Q: The target is a DUF721 domain-containing protein from Barnesiella: MQRKETQSIGDILDEILQTQKLDIGLDGARARQAWQETMGEVVAQYTEQLSYEKGTLIVTLTSAILRNELFMCRSQIIQKLNDKIGRQTIQNIIFK

The starting nanobody, numbered sequentially along its chain: DVQLQESGGGSVQAGGSLTLSCTASGLGEPPLPDGWYRQAPGKERELIATIISEDRTKYKDSVQGRFIITRDNTGDNTKSTVTLQMNRLKPEDTAVYYCNTLDLRRLESTWGQGTRVTVSS

Computed backbone of the complex, before any changes:
């Protein structure tokens, strides 16, 4: 006799997908917030665009000098941002 | 560690001028974007001027055309002086002024202790 207390594989998969979907949606916001908190308002004045997609944070800067300097610190920035987020959300940063 | 020292505050009559200075030492290379903030009594601290290079500056509308930010990075890039020339001062410019620098080695902002500016009508 099969009881309804047993979840189907489809039900379990749906729950996992929904949880992962929420985490993915929040990762972009977490990455952008961590950037603002770490880099500060002065850098924000020179940030034209800040976007996140699948582990990559894309930062468009209006200053080539600032872009070059931040690129040289890219590994440190990734580590600091992920530490602030509390998980390995950012795997790469592209400076444009 | 980055160390910031602000100076140049004081009292002045409306219409007058003051020059604030912020000397940073222990900077990583090269100099980072710097900012001047101010905090008027009972208000939140606000960013009023930024500088990345001699020809890349930005100002809050309330000070545009009256305040001039410049930076001198003579010699060793581990030391710089950022200057805020304040002209045609108004009573509403009365505030404590702070400079701020991002320390690239720590990826942390460093603040000075603040310098008080009082503008009398």
């Amino acid at each position: 006799m099969q009881r309804k207390e047993t979840q189907s594989i489809g039900d379990i998969l749906d729950e996992i997908l929904q949880t992962q979907k929420l985490d993915i949606g929040l990762d972009g916001a977490r990455a952008r917030q961590a950037w603002q908190e770490t880099m500060g308002e002065v850098v924000a004045q020179y940030t034209e665009q800040l976007s996140y997609e699948k582990g990559t944070l894309i930062v468009t800067l209006t200053s080539a000098i600032l872009r070059n300097e931040l690129f040289m610190c890219r590994s440190q920035i990734i580590q600091k941002l992920n530490d602030k987020i509390g998980r390995q959300t950012i795997q790469n940063i592209i400076f444009k | 560690d980055v160390q910031l020292q602000e100076s140049g505050g004081g009292s002045v009559q409306a219409g007058g001028s003051l020059t604030l200075s912020c000397t940073a030492s222990g900077l990583g290379e090269p100099p980072l974007p710097d900012g001047w903030y101010r905090q008027a009594p009972g208000k939140e601290r606000e960013l009023i001027a930024t500088i990345i290079s001699e020809d890349r500056t930005k100002y809050k509308d309330s000070v545009q055309g009256r305040f001039i930010i410049t930076r001198d990075n003579t010699g060793d890039n581990t030391k710089s002086t950022v200057t805020l020339q304040m002209n045609r001062l108004k009573p509403e410019d009365t505030a404590v002024y702070y400079c701020n620098t991002l320390d690239l080695r720590r990826l942390e902002s460093t603040w000075g202790q603040g310098t008080r500016v009082t503008v009398s009508s």

A: Every structure and outcome here is predicted by computation, and none is measured.

Q: I only have budget for mutants that improve binding. Does swapping binder Glu29 to Tyr and Leu104 to Phe qualify? Glu29, in CDR1, has no stable contact; Leu104, in CDR3, grazes target Leu70, Cys73 and Gln76.

A: It doesn't; predicted binding goes down. Phe104 rests against target Leu70 and Cys73, but binder Leu107 loses target Met39, perhaps because the ring shifts the loop. Tyr29 stays unengaged.

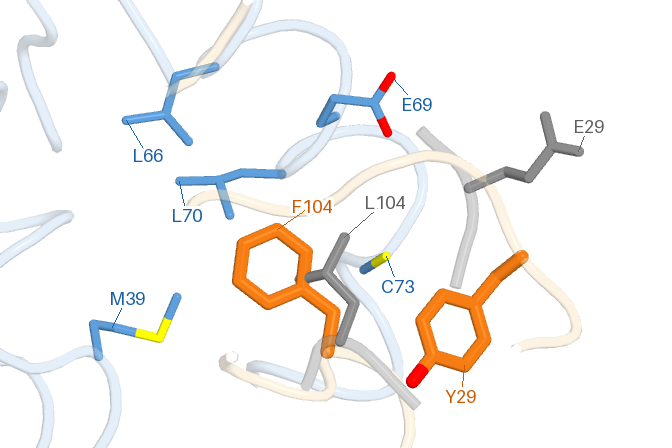
Glu29 to Tyr and Leu104 to Phe, with target Leu70 and Cys73; old side chains are gray, new ones orange and target residues blue. The close-ups each come from a single predicted structure, whose polar contacts are dashed; the text follows the consensus of the predictions, so the two can differ.

Q: Does Ile51 to Phe with Ile52 to Asp bind better or worse? In CDR2, Ile51 brushes target Tyr46, while Ile52 lies against target Tyr46, Ile65 and Leu66.

A: Far worse in prediction, with no reliable docking. Putting a charge against that hydrophobic patch is a likely cause, though Phe51 may contribute.

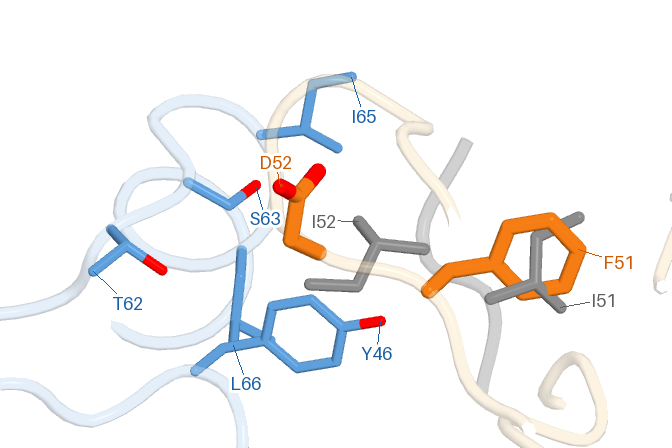
Ile51 to Phe and Ile52 to Asp, overlaid on the parent pose, with target Tyr46, Ile65 and Leu66.

Q: Is combining Pro30 to Glu, Thr50 to Arg, Asn100 to Thr and Leu107 to Asn a downgrade? Pro30 grazes target Glu69, and Asn100 target Val42. Thr50 contacts target Val42 and hydrogen-bonds to Tyr46; Leu107 nestles among target Met39, Gln76, Ile77 and Lys80.

A: Yes, a large predicted downgrade, with no dependable pose. Arg50 may be too long for its site and Asn107 too polar, but neither is tested alone.

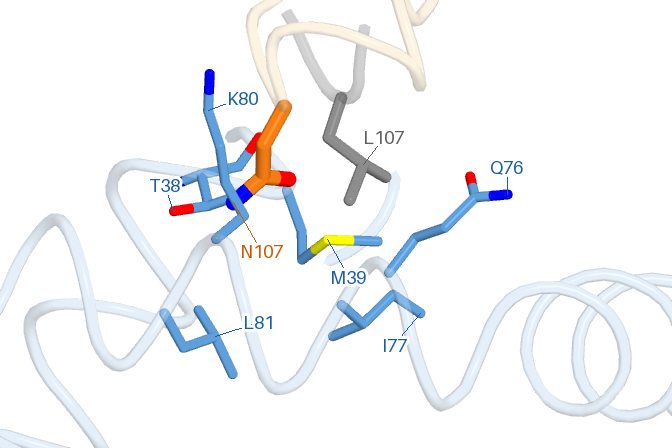
Leu107 to Asn, overlaid on the parent pose, with target Met39, Ile77 and Lys80.

Q: Would Leu104 to Pro with Arg105 to Tyr be worth keeping? Both lightly touch target Gln76, and Leu104 also target Leu70 and Cys73.

A: No, predicted binding declines sharply and the placement becomes uncertain. Proline restricts the backbone and may distort CDR3.

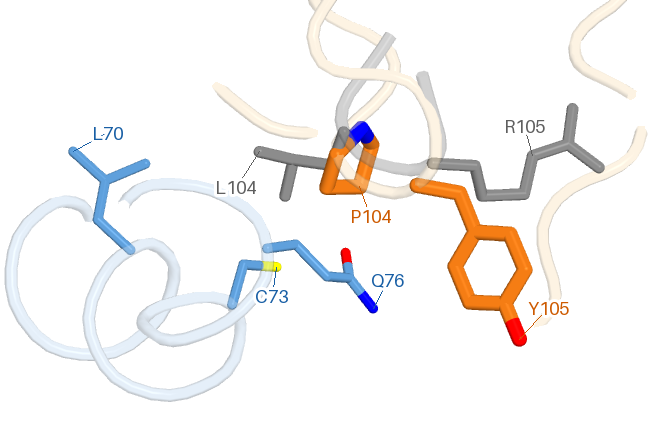
Leu104 to Pro and Arg105 to Tyr, with target Leu70, Cys73 and Gln76.

Q: Is Leu107 to Arg alone neutral? This is the leucine against target Met39, Gln76, Ile77 and Lys80.

A: No, it's predicted to be very detrimental, leaving no trustworthy pose. Arginine probably suits neither the nonpolar contacts nor the positive charge of target Lys80.

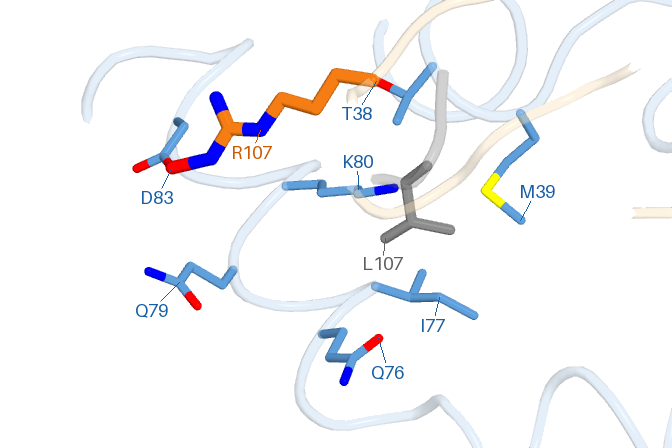
Leu107 to Arg, with target Met39, Ile77 and Lys80.

Q: What is the impact of Leu104 to Phe by itself, where leucine skims target Leu70, Cys73 and Gln76?

A: Predicted binding strength decreases, and the docking is uncertain. So Phe104 is unfavorable even without Tyr29, possibly being too bulky beside this target helix.

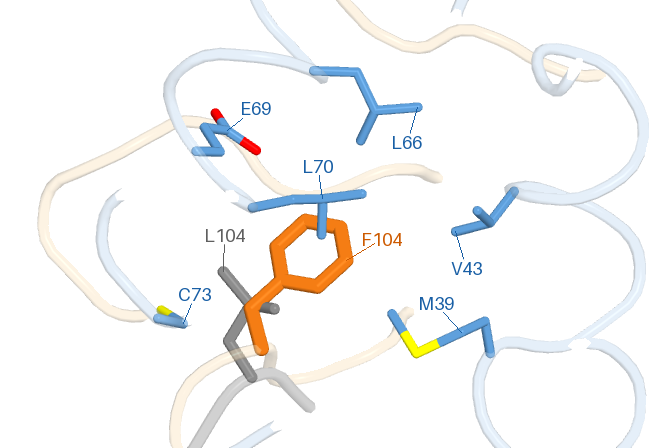
Leu104 to Phe, with target Leu70 and Cys73.

Q: Does Asp34 to Leu, Ile52 to Trp, Arg105 to Asn and Leu107 to Ile make my budget? Asp34 grazes target Val42, and Arg105 target Gln76. Ile52 covers target Tyr46, Ile65 and Leu66; Leu107 covers target Met39, Gln76, Ile77 and Lys80.

A: It doesn't; predicted binding is flat. Trp52 adds target Ser63, Ile107 gives up target Met39, Asn105 disengages and Leu34 still grazes. Nearby contacts shift both ways. Keeping 52 and 107 hydrophobic may be why the interface holds.

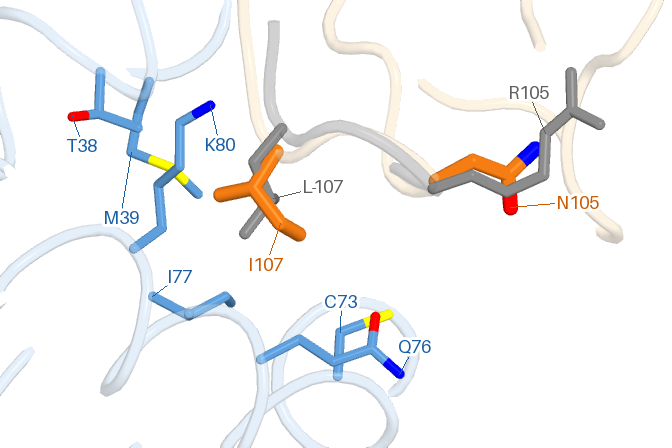
Leu107 to Ile and Arg105 to Asn, with target Gln76, Ile77 and Lys80.

Q: Is Gly35 to Trp better or worse? This CDR1 glycine just reaches target Val42.

A: Much worse in prediction, with no settled pose. There is probably no room for a large side chain here.

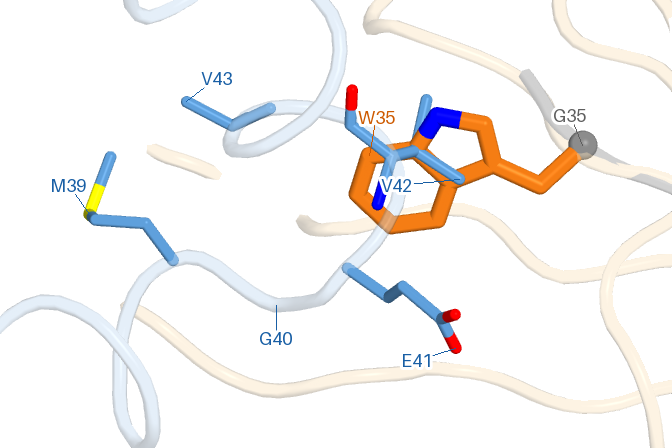
Gly35 to Trp, overlaid on the parent pose, with target Val42.

Q: Should Pro30 to Ala, Gly35 to Asp, Ile51 to Leu and Ser53 to Gly count as a downgrade? They lightly touch target Glu69, Val42, Tyr46 and Ile65, respectively.

A: Yes, a steep predicted one, without reliable docking. Losing Gly35 is again a suspect, though the other swaps cloud that inference.

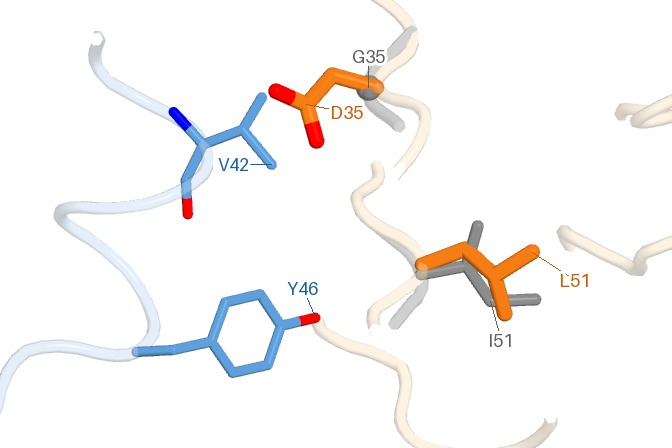
Gly35 to Asp and Ile51 to Leu, overlaid on the parent pose, with target Val42 and Tyr46.

Q: Would Asp34 to Thr be worth keeping? The CDR1 aspartate only brushes target Val42.

A: Yes, predicted binding improves, and this becomes the parent sequence. Thr34 brushes the same valine, binder Ile52 loses target Ile65, and binder Glu29 approaches the like-charged target Glu69. Those contacts don't explain the gain; shedding a charge beside nonpolar Val42 might.

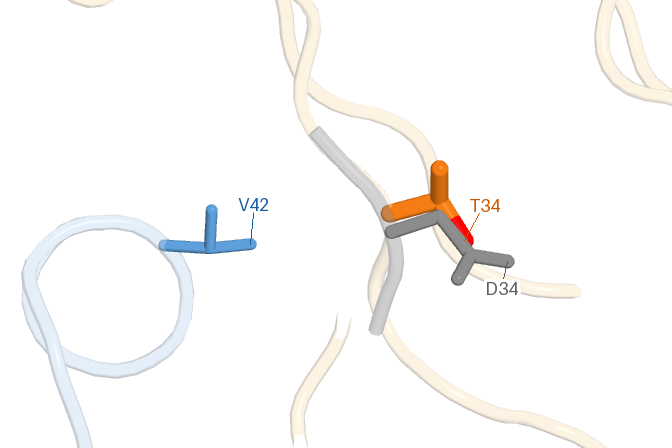
Asp34 to Thr, with target Val42.

Q: Is combining Pro31 to Leu, Lys58 to Leu, Leu104 to Phe and Arg106 to Asp neutral? Pro31 has no lasting contact. Lys58 lies on target Gln45 and Tyr46, Leu104 now on target Glu69, and Arg106 grazes target Lys80.

A: No, it's predicted to be detrimental. Leu31 stays free, Leu58 keeps both contacts, Phe104 adds target Leu66 and Leu70, and Asp106 makes a backbone hydrogen bond to target Lys80. The contacts don't explain the drop, but it fits the earlier Phe104 results.

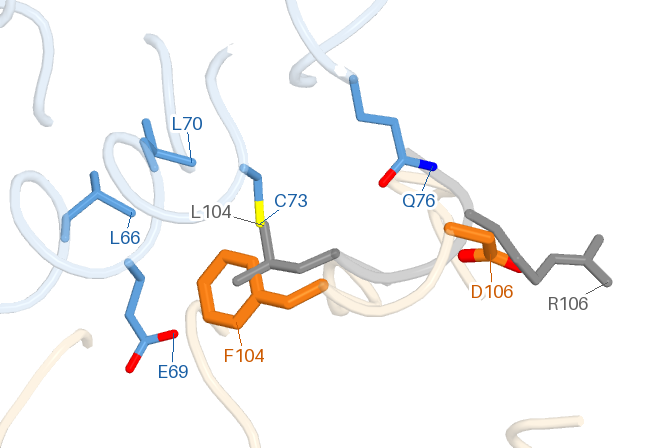
Leu104 to Phe and Arg106 to Asp, with target Leu66, Glu69 and Leu70.

Q: What is the impact of Arg106 to Ala with Glu108 to Arg? Arg106 skims target Lys80, with which Glu108 forms a salt bridge.

A: Predicted binding strength is essentially unaffected, so the parent stays. Arg108 loses the bridge, while Ala106 gains a backbone hydrogen bond to that lysine. Either the bridge matters little or the changes offset.

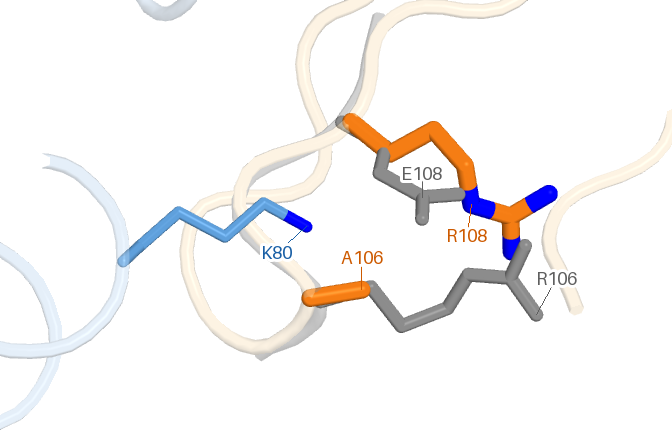
Arg106 to Ala and Glu108 to Arg, with target Lys80.

Q: Does Arg56 to Thr with Arg105 to Ala earn a place in my budget? Arg56, in CDR2, leans on target Tyr46 and hydrogen-bonds to target Thr62's backbone. Arg105 now has no stable contact.

A: It does; predicted binding goes up, and both swaps enter the parent sequence. Thr56 keeps only target Tyr46, and Ala105 stays free. Binder Ile52 regains target Ile65, and binder Lys58 adds a backbone hydrogen bond to target Tyr46. A shorter residue at 56 may let CDR2 settle closer, though neither swap is isolated.

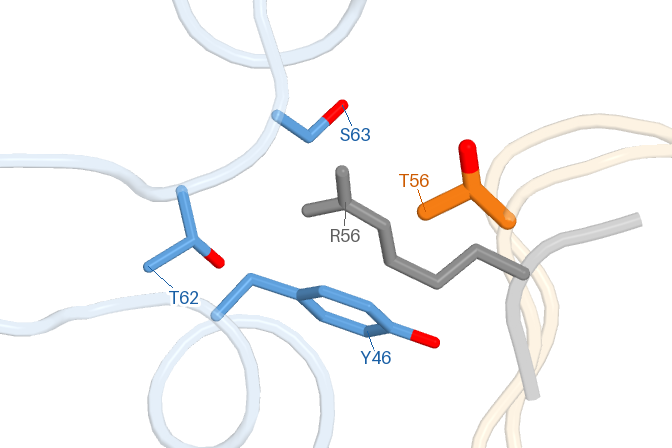
Arg56 to Thr, with target Tyr46 and Thr62.

Q: Is Thr50 to Ile with Thr57 to Gln better or worse? Thr50 contacts target Val42 and Tyr46, hydrogen-bonding to the latter, which Thr57 grazes.

A: Far worse; predicted binding drops. Ile50 adds target Gln45 but cannot make the hydrogen bond, and Gln57 still grazes. Binder Lys58 trades its bond to target Tyr46 for one to Gln45's backbone. Losing the Thr50 hydroxyl plausibly unsettles this network.

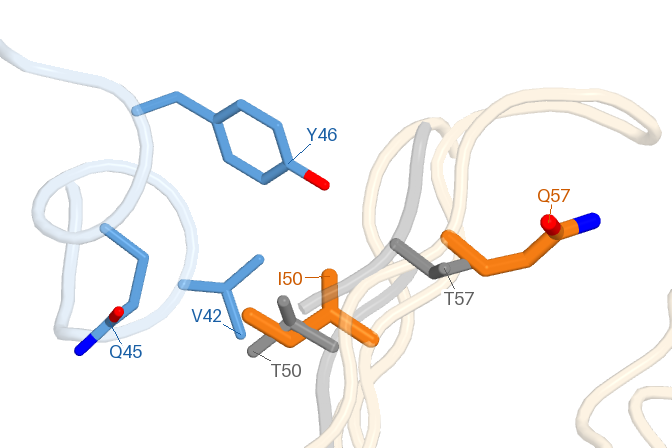
Thr50 to Ile and Thr57 to Gln, with target Val42, Gln45 and Tyr46.

Q: Is Pro33 to Ile, Thr50 to Ile, Ile52 to Val and Arg106 to Leu a downgrade? Pro33 sits on target Val42 and Val43, Thr50 bonds to target Tyr46, Ile52 spans target Tyr46, Ile65 and Leu66, and Arg106 skims target Lys80.

A: Yes, a large predicted downgrade. Ile33 trades target Val43 for Tyr46, Val52 reaches only that tyrosine, and Leu106 still skims. The hydrogen bonds from binder positions 50 and 58 to the tyrosine vanish again, strengthening the suspicion against Ile50.

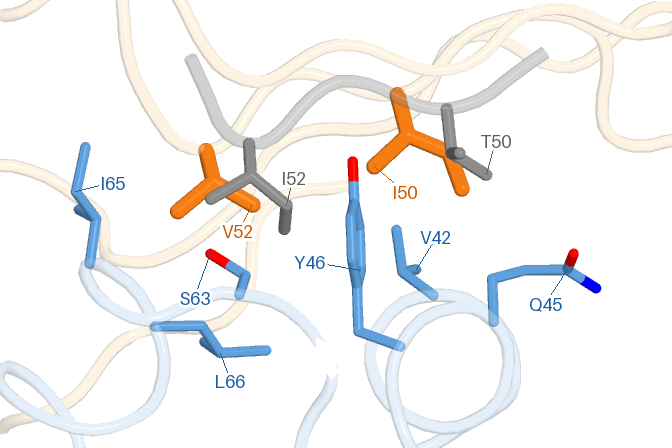
Thr50 to Ile and Ile52 to Val, with target Tyr46, Ile65 and Leu66.

Q: Would Glu29 to Ser, Ser53 to Gly, Leu107 to Val and Ser109 to Gln be worth keeping? Glu29 and Ser109 lack stable contacts, Ser53 brushes target Ile65, and Leu107 rests on target Gln76, Ile77 and Lys80.

A: Yes, predicted binding improves, and all join the parent sequence. Gln109 hydrogen-bonds to the backbone of target Glu37 and Thr38, Val107 retains leucine's contacts, and binder Leu104 gains target Leu70. Ser29 stays free, and Gly53 brushes target Ile65 and Glu69. Glutamine's longer reach may help, but the credit belongs to the set.

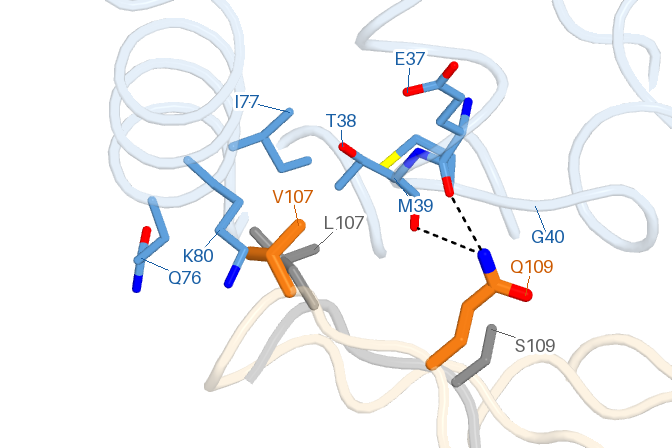
Leu107 to Val and Ser109 to Gln, with target Glu37, Thr38, Ile77 and Lys80.

Q: Is Thr34 to Phe, Ile52 to Leu, Leu104 to Met and Arg106 to Asp neutral? Thr34 grazes target Val42, and Arg106 target Lys80. Ile52 contacts target Tyr46 and Leu66; Leu104 contacts target Glu69, Leu70 and Cys73.

A: No, it's predicted to be detrimental. Phe34 and Asp106 still only graze, and Met104 trades target Glu69 for Ile77. Leu52 leaves target Leu66 for Ser63 and makes a backbone hydrogen bond to Tyr46, while binder Thr56 loses its packing and Lys58 its bond there. That CDR2 rearrangement may be the cost.

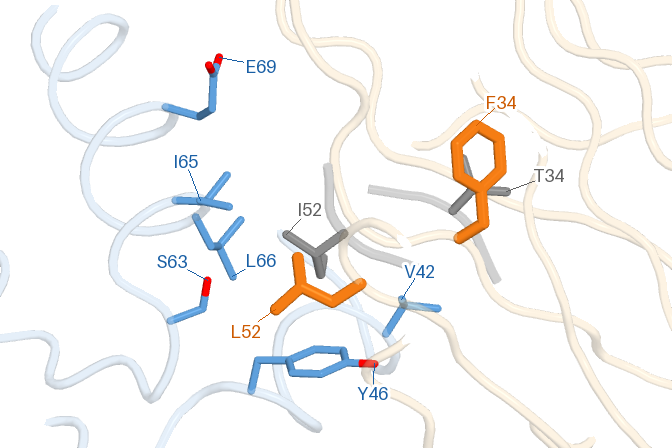
Ile52 to Leu and Thr34 to Phe, with target Val42, Tyr46 and Leu66.

Q: Which design comes out best?

A: The one carrying Ser29, Thr34, Gly53, Thr56, Ala105, Val107 and Gln109, predicted to bind far better than the start, with a confidently modelled interface: DVQLQESGGGSVQAGGSLTLSCTASGLGSPPLPTGWYRQAPGKERELIATIIGEDTTKYKDSVQGRFIITRDNTGDNTKSTVTLQMNRLKPEDTAVYYCNTLDLARVEQTWGQGTRVTVSS

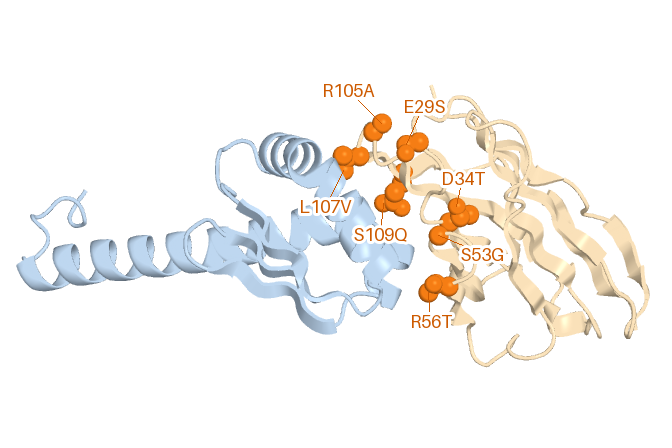
The final complex, with the target pale blue, the binder pale orange and changed side chains as orange spheres.

Q: What does this target want from a binder?

A: The predictions favor surrounding target Tyr46 with CDR2: a small hydroxyl at binder 50, a hydrophobe such as Ile52 that also reaches target Leu66, and Thr56 and Lys58 packing and hydrogen-bonding alongside. Framework Tyr37 and Leu47 cover target Glu41, with Leu47 extending to target Val42 and Gln45. Beside that valine, Gly35 and an uncharged Thr34 are preferred.

In CDR3, they favor aliphatic side chains: Leu102 on target Met39, Leu104 on target Glu69, Leu70 and Cys73, and Val107 or a similar residue on target Gln76, Ile77 and Lys80. Binder Gln109 adds hydrogen bonds to the target backbone, while Glu108's salt bridge may be dispensable.

They disfavor bulk at binder 35, Phe at 104 and Arg at 107, each tested alone. Combined swaps also warn against replacing Thr50, a charge at 52 and proline at 104.